Biochemist: What is the target, and where does the binder sit?

Structural biologist: It is a DUF309 domain-containing protein from Sulfurospirillum. The site is almost entirely helical, with both charged and hydrophobic side chains, and an 86-residue minibinder lies against it.

Biochemist: Here is the target sequence: MKKNIEEFSTLLVKDEFVEAHEVLEDLWREWKNTPIKRDESFILKGLINGATALALDKLKREEASKQVWATFLKYEPLIETITSQYTPLYKKAQKLLHVKVANTKIKS

And the starting design: QSLLERIKRAIRRLRALLEELEEREENDDDDDDDEEEELEDDIQLAIAKAIIYFALLGSSDETEALYQIFEELYAEFKKRKEEMKQ

A model of the two together, with the target as the first chain:
């Protein structure tokens, strides 16, 4: 669990956005179906959509990119409102997504 | 898993999510705005994943048939989203 969230940020640093969006997907689906983790799963959903938006921007798919970036922005506040042992990792990932998006045609 | 299998999975999920969204529209009203919004988020992600995987795999006879199916589903979602514009 912790390793997948750490790997997400490692992949973002390397601009490997396709790989980044994939690394959290199995964890997201597991937590979505686990009652005590379901609320926190929306943080993962947001992060996945953020990486997906960056992948789409590199492919010049601006409309789709903007729509999934909006999903990241929608769930981003949960990083501050949900208490988690992974909060430092979520904040690192969040900051990286904003750093990477600044170099794109997507708004930060 | 291969890119082709990831495309097939994305298309199957997209179709299932669109059918679920259609069913919710027929049914109800009360707590559905949140559930429909979550469904629309998931549909958009499935579309996004398919776009990415098609771009990475490239063109072939095998992928052309899948691409036509995907384009029909994507067009269906776009049309529906335009009709539901709030």
């Amino acid at each position: 669990m912790k390793k997948n969230i750490e790997e997400f940020s490692t992949l973002l640093v390397k601009d490997e956005f396709v790989e980044a969006h994939e690394v959290l997907e199995d964890l997201w689906r597991e937590w979505k179906n686990t009652p005590i983790k379901r609320d926190e799963s929306f943080i993962l959903k947001g992060l996945i959509n953020g990486a997906t938006a960056l992948a789409l921007d590199k492919l010049k798919r601006e409309e789709a990119s903007k729509q999934v970036w909006a999903t990241f922005l929608k769930y981003e506040p949960l990083i501050e409102t949900i208490t988690s042992q992974y909060t430092p990792l979520y904040k690192k990932a969040q900051k990286l997504l904003h750093v990477k998006v600044a170099n794109t045609k997507i708004k930060s | 898993q291969s890119l082709l299998e990831r495309i097939k999975r994305a298309i199957r999920r997209l179709r299932a999510l669109l059918e679920e969204l259609e069913e919710r529209e027929e049914n109800d009203d009360d707590d559905d705005d949140d559930e429909e919004e979550e469904l629309e988020d998931d549909i958009q992600l499935a579309i996004a994943k398919a776009i990415i995987y098609f771009a990475l795999l490239g063109s072939s006879d095998e992928t052309e048939a899948l691409y036509q199916i995907f384009e029909e589903l994507y067009a269906e979602f776009k049309k529906r989203k335009e009709e539901m514009k709030q």

How should I read the results?

Structural biologist: The structures and binding effects, however believable, are computed rather than measured. Each trial is compared with the current lead, the best design so far.

Biochemist: The first trial is Y53I, in the binder's second helix. Is that a predicted gain, a loss, or neutral?

Structural biologist: A loss. Binder Tyr53 rests against the target's His21 and Glu22 and hydrogen-bonds to Glu22. Isoleucine, shorter and without a hydroxyl, makes no lasting contact, which probably explains the drop.

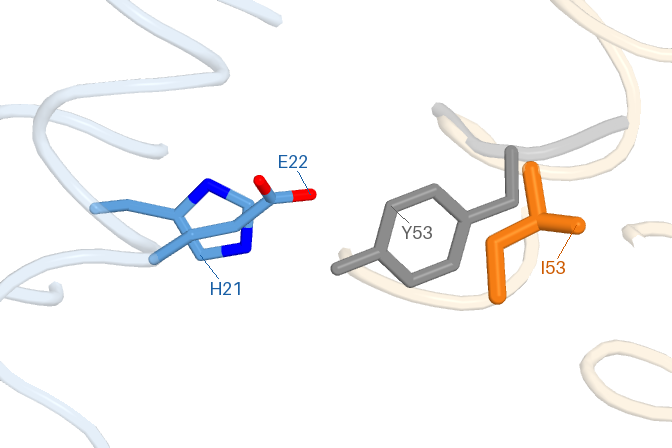
Y53I near target His21 and Glu22, with the old side chain gray, the new one orange and target residues blue. Only one of the repeated predictions is pictured each time, with dashes for its possible hydrogen bonds; the text follows the consensus of the predictions, so the two can differ.

Biochemist: Do Q44V and L45S together leave predicted binding unchanged?

Structural biologist: No, it falls sharply. Binder Leu45 nestles among the target's Trp28, Ile48 and Thr52, whereas serine only hydrogen-bonds to target Asn49. The new Val44 sits closer against target Gln67 and Val68 than glutamine does. I suspect the lost leucine packing, but the mutations aren't separated.

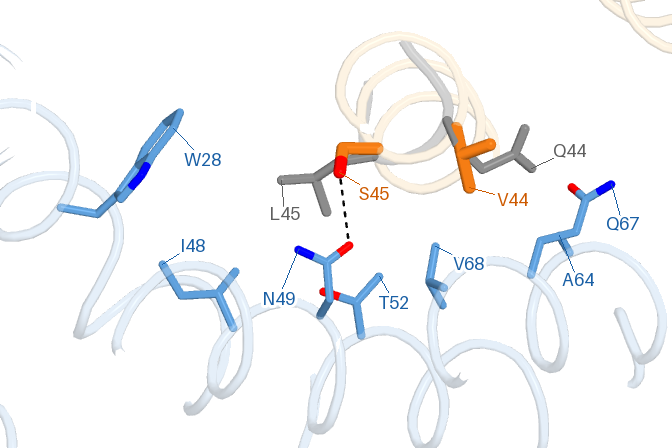
Q44V and L45S with target Trp28, Ile48, Asn49, Thr52, Gln67 and Val68.

Biochemist: Does the Y53H variant lose predicted affinity?

Structural biologist: Yes. Histidine is aromatic and can hydrogen-bond, yet it keeps no stable contact with the target. It may be too short to reach target Glu22 as tyrosine does.

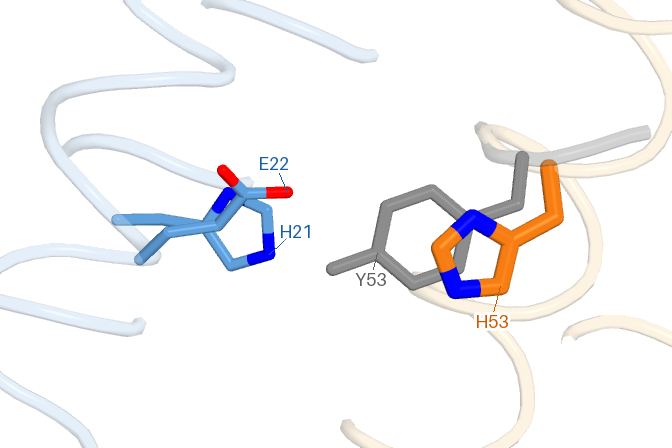
Y53H beside target His21 and Glu22.

Biochemist: How would you label D42E with L45P: gain, loss or neutral?

Structural biologist: A large predicted loss. In the current lead, binder Asp42 lies against target Trp28 and forms salt bridges with target Lys32 and Lys45. The variant cannot be placed reliably, so its contacts are unknown. Proline tends to break helices and is the likelier cause, though the glutamate may contribute.

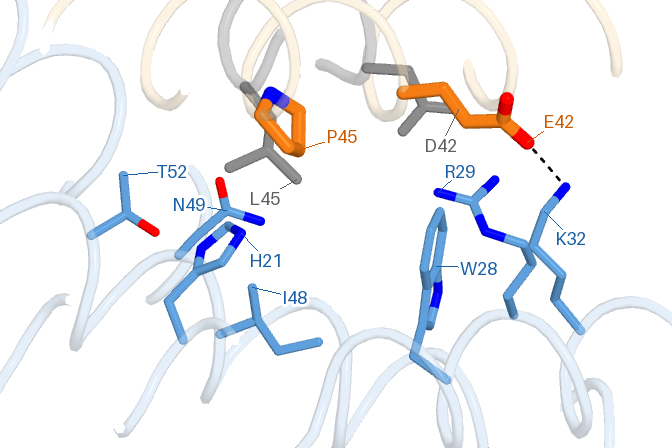
D42E and L45P with target residues including Trp28, Lys32, Ile48 and Thr52.

Biochemist: Is modelled binding unchanged by E38D plus Y53M?

Structural biologist: No, it goes down. Binder Glu38 pairs with target Arg38 and leans on target Phe42, while the shorter aspartate pairs with target Lys45 instead. Methionine fails to replace the contacts of binder Tyr53. That fits the other tyrosine replacements, but either mutation could be costly.

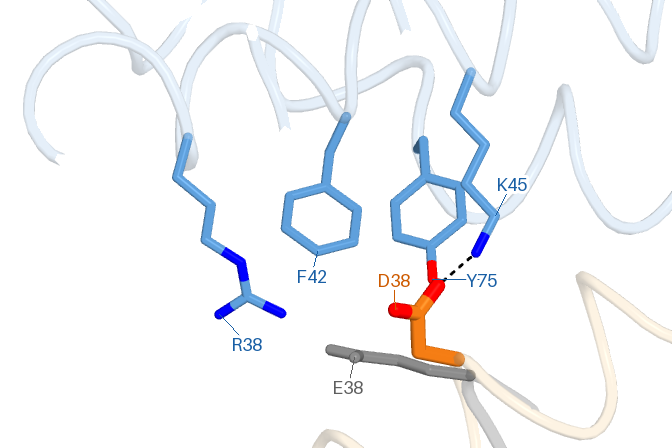
E38D among target Arg38, Phe42, Lys45 and Tyr75.

Biochemist: Does K49V, also in the second helix, cost predicted affinity?

Structural biologist: No, it gains affinity and becomes the current lead. Binder Lys49 lies against target His21, hydrogen-bonds to it and forms a salt bridge with target Glu25. Valine keeps only the packing on His21, and binder Tyr53 also loses its packing on target Glu22. The contacts alone don't explain the gain. Perhaps a compact nonpolar group is cheaper to bury here than a flexible, charged one.

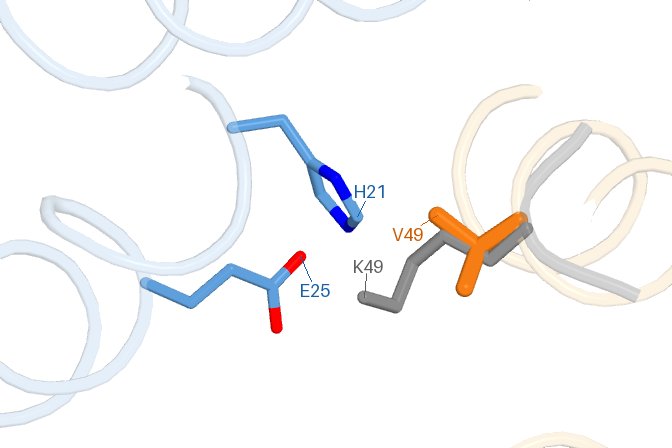
K49V next to target His21 and Glu25.

Biochemist: With Val49 carried forward in the binder, is R13H in the first helix a gain, a loss or neutral?

Structural biologist: A predicted loss. In this lead, binder Arg13 forms a salt bridge with target Glu25 and lies along target Arg29, despite their like charges. Histidine only grazes Arg29 and gives up the bridge, which may account for the result.

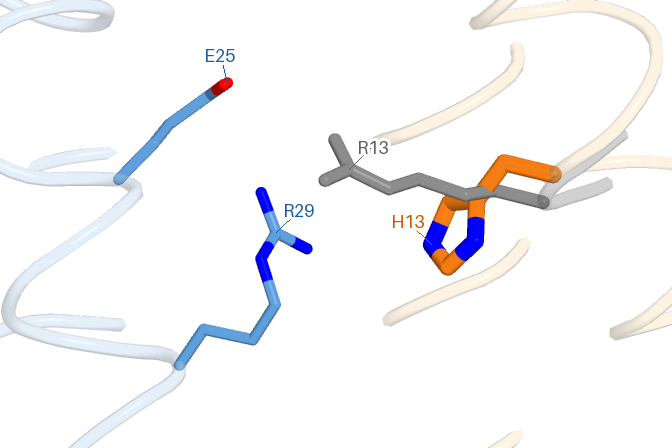
R13H near target Glu25 and Arg29.

Biochemist: Does E37D leave computed binding unchanged?

Structural biologist: Yes, essentially. Binder Glu37 rests on target Lys74 and forms a salt bridge with it, while aspartate hardly reaches it. That pairing seems dispensable, perhaps because binder Asp41 also engages Lys74. The current lead keeps its glutamate.

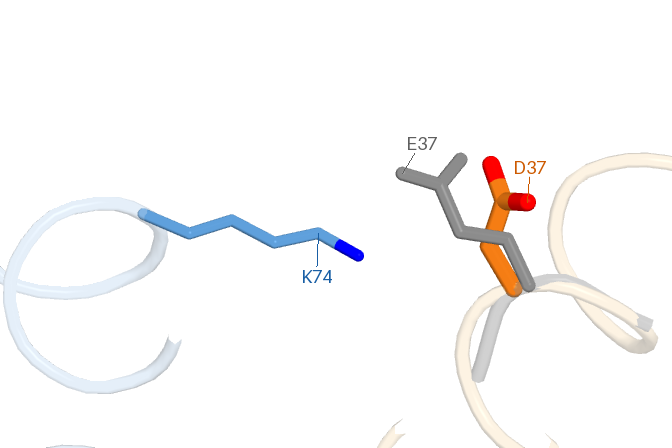
E37D beside target Lys74.

Biochemist: Is the R13F variant expected to lose affinity?

Structural biologist: Yes. Phenylalanine settles against the target's Trp28 and Arg29 but cannot pair with Glu25. Binder Asp41 also loses its hold on target Lys45. The added aromatic packing apparently doesn't repay the lost charge pairing.

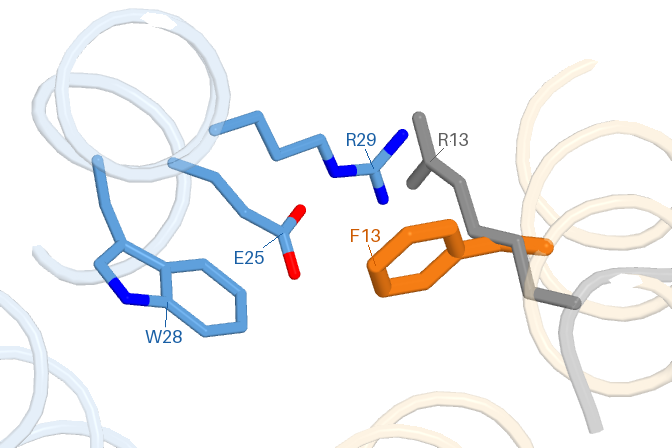
R13F with target Glu25, Trp28 and Arg29.

Biochemist: And D42Y: gain, loss or neutral?

Structural biologist: A large predicted loss. Tyrosine still touches target Trp28, but the salt bridges to target Lys32 and Lys45 disappear. The neighbours suffer too: binder Asp41 leaves target Lys45, and binder Leu45 leaves Trp28. I infer that a bulky, neutral ring both strands the lysines and disturbs the local fit.

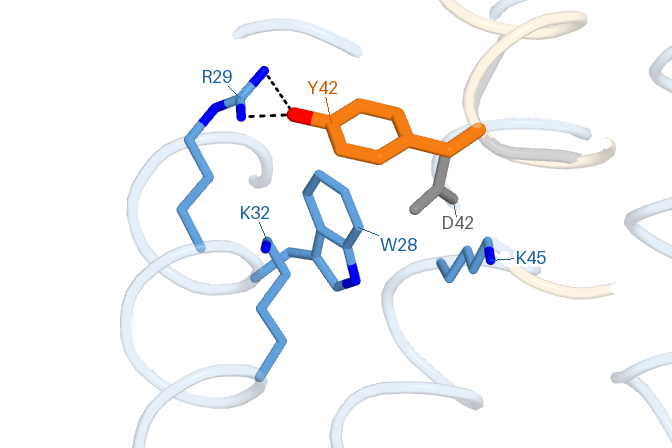
D42Y among target Trp28, Arg29, Lys32 and Lys45.

Biochemist: Does Q44K leave predicted binding where it is?

Structural biologist: Yes, about the same. Binder Gln44 rests against target Gln67, whereas lysine merely brushes target Val68. The glutamine's contact seems to contribute little, and the current lead stands.

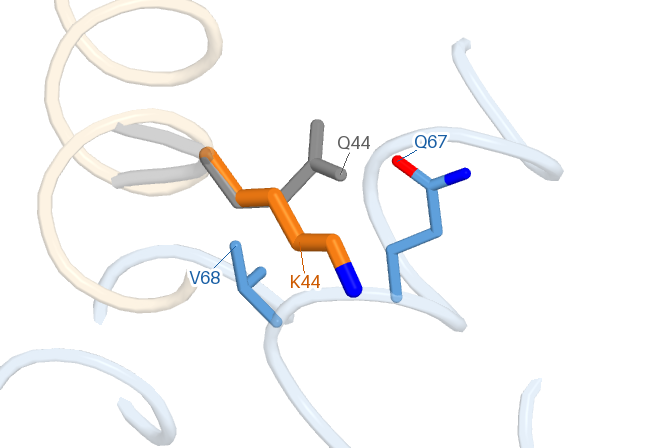
Q44K near target Gln67 and Val68.

Biochemist: Do R6I and R13N, both in the first helix, lower predicted affinity?

Structural biologist: Yes. Binder Arg6 has a salt bridge with target Glu22, and isoleucine makes no persistent contact. Asparagine at binder position 13 loses target Glu25 and only skims Arg29. Removing positive charge opposite these glutamates is a plausible cause, but I can't divide the effect between the mutations.

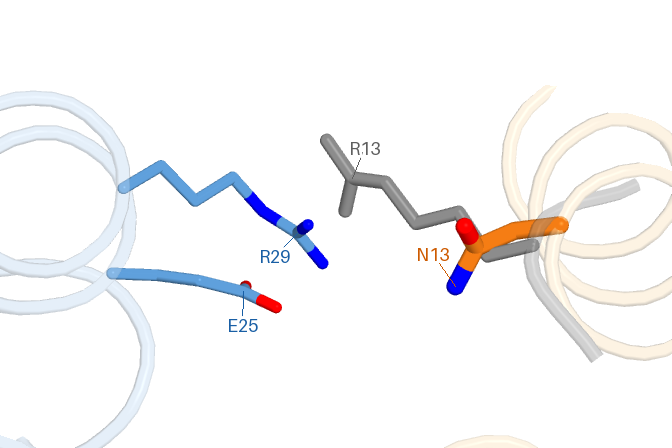
R13N beside target Glu25 and Arg29.

Biochemist: Which label fits D41Y: gain, loss or neutral?

Structural biologist: Loss, in the prediction. Binder Asp41 forms salt bridges with the target's Lys45 and Lys74, hydrogen-bonds to Tyr75 and touches Thr71. Tyrosine lies against Thr71 and Lys74 but makes none of those polar bonds. A spot between lysines probably needs an acid.

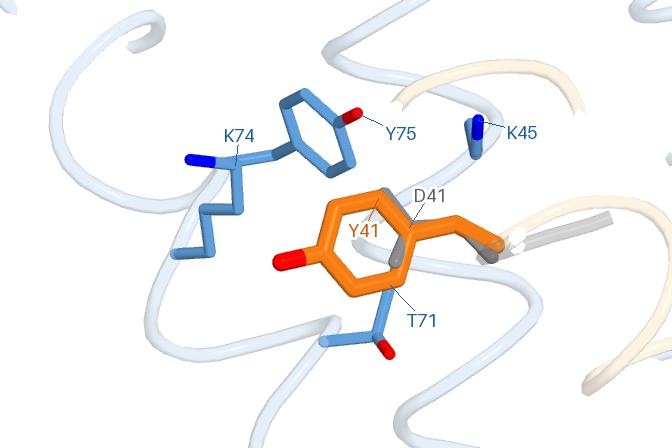
D41Y among target Lys45, Thr71, Lys74 and Tyr75.

Biochemist: Is modelled binding unchanged with Y53K?

Structural biologist: No, it drops. Lysine forms a salt bridge with target Glu22 but lacks the ring's contact with target His21. Meanwhile binder Arg6 loses Glu22, and binder Arg13 loses target Glu25 and its packing on Arg29. The new charge may simply displace existing pairings.

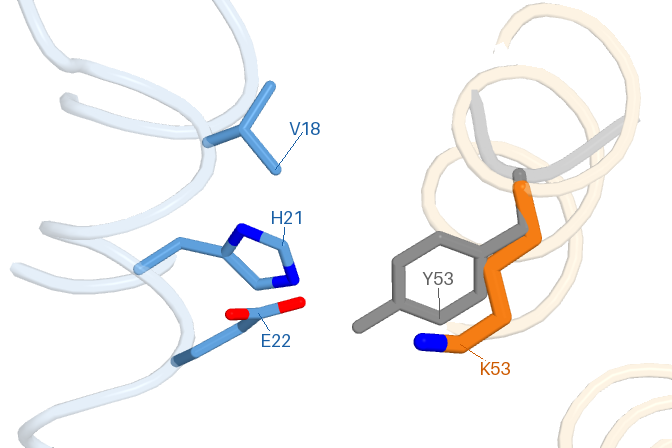
Y53K with target Val18, His21 and Glu22.

Biochemist: Does the variant carrying R6K and D41E lose predicted affinity?

Structural biologist: No, it gains, and both mutations join K49V in the current lead. Binder Lys6 preserves the salt bridge to target Glu22. Binder Glu41 retains the aspartate's bonds to the target's Lys45, Lys74 and Tyr75, and its longer chain adds packing against Lys74 and Tyr75. That closer fit could explain the gain, although neither mutation is tested alone.

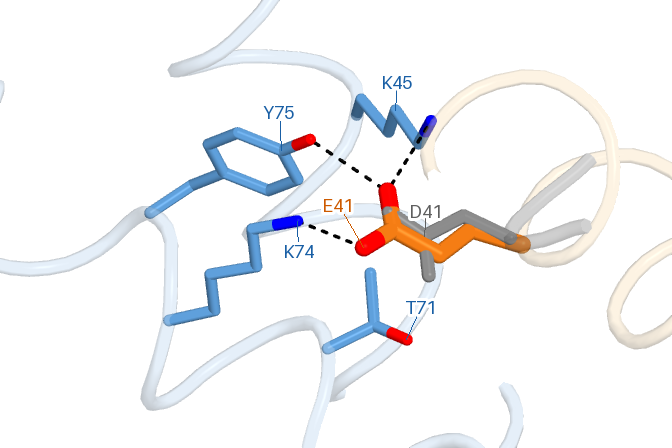
D41E among target Lys45, Thr71, Lys74 and Tyr75.

Biochemist: Is D33P with Q44R a gain, a loss or neutral?

Structural biologist: Roughly neutral in the prediction, so neither is kept. Binder position 33 makes no lasting target contact as aspartate or proline. In this lead, binder Gln44 hydrogen-bonds to target Gln67, and arginine drops that bond while staying against the same residue.

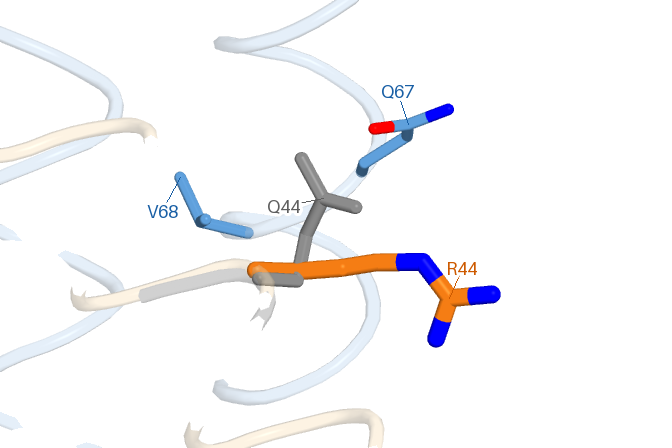
Q44R near target Gln67 and Val68.

Biochemist: Do R13H and S59P together leave computed binding unchanged?

Structural biologist: Yes, more or less, and the current lead stays. Histidine loses the contacts of binder Arg13 with target Glu25 and Arg29. Binder position 59, in a loop, has no stable target contact either way. R13H alone is a predicted loss in the earlier lead, so the proline or the newer background may compensate. The contacts don't say which.

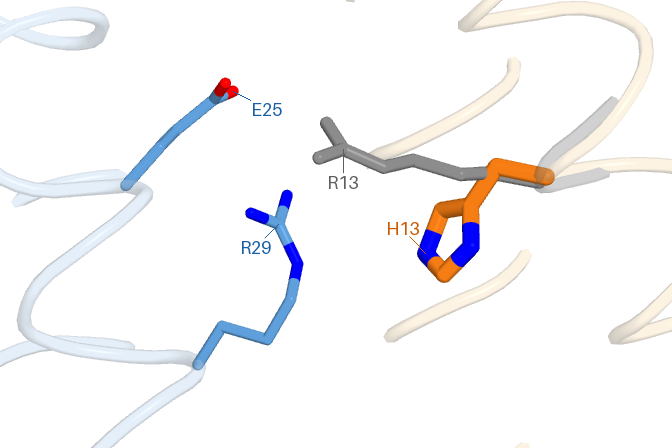
R13H beside target Glu25 and Arg29.

Biochemist: Does L39T with A48G cost predicted affinity?

Structural biologist: No, it is about preserved, and neither is adopted. Binder position 39 makes no regular target contact before or after. Binder Ala48 only brushes the target's Thr52, Leu56 and Val68, and glycine still skims Thr52 and Leu56, so little seems to be given up.

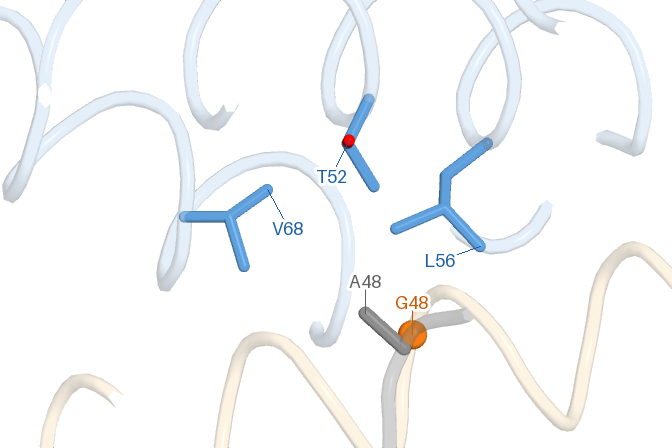
A48G near target Thr52, Leu56 and Val68.

Biochemist: What about Q44R by itself: gain, loss or neutral?

Structural biologist: Predicted to be about neutral. Arginine again lies against target Gln67 without the glutamine's hydrogen bond, suggesting that the bond adds little. The current lead is unchanged.

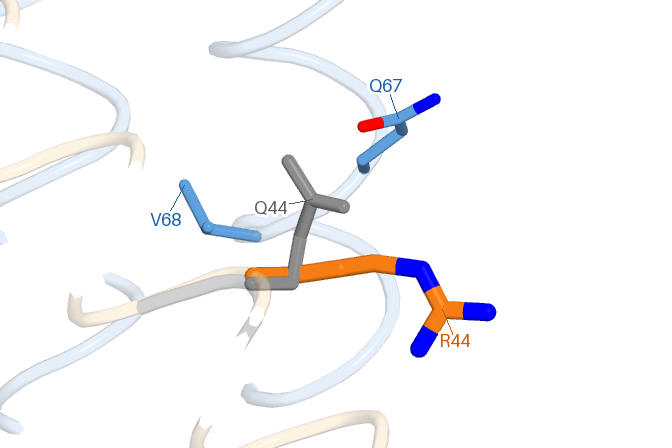
Q44R with target Gln67 and Val68.

Biochemist: Which design comes out best overall?

Structural biologist: The one carrying R6K, D41E and K49V. It is predicted to bind better than the starting design, with a confidently modelled interface.

Its sequence is: QSLLEKIKRAIRRLRALLEELEEREENDDDDDDDEEEELEEDIQLAIAVAIIYFALLGSSDETEALYQIFEELYAEFKKRKEEMKQ

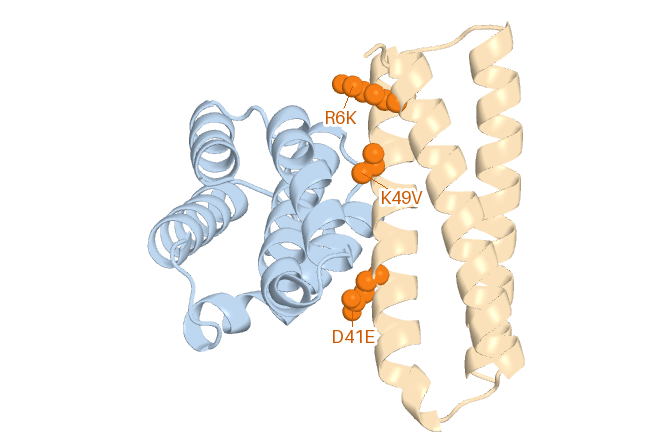
The whole final complex, with the target pale blue, the binder pale orange and side chains that differ from the start as orange spheres.

Biochemist: So what does this target want from a binder?

Structural biologist: The predictions favor a main helix with acids facing the target's lysines, followed by a hydrophobic stretch. Binder position 41 suits an acid, glutamate in the best design, between target Lys45 and Lys74. Position 42 suits aspartate, reaching target Lys32 and Lys45. Binder Leu45 fills the patch at target Trp28, Ile48 and Thr52, though it is never changed alone.

Further along the binder, valine is favored over lysine at position 49, against target His21. Tyrosine at 53, hydrogen-bonded to target Glu22, outperforms every replacement tried. Binder Ile51, Ile52, Ala55 and Leu56 cover the surface around target Val18, Leu56 and Leu59, but their importance is untested.

On the first helix, the predictions lean toward positive residues at 6 and 13, facing target Glu22 and Glu25, although the need for Arg13 depends on context. Binder position 37 tolerates a shorter acid, and 44 accepts lysine or arginine. The predictions argue against swapping the acids at 41 or 42 for tyrosine, against replacing binder Tyr53 and, less certainly, against serine or proline at binder position 45.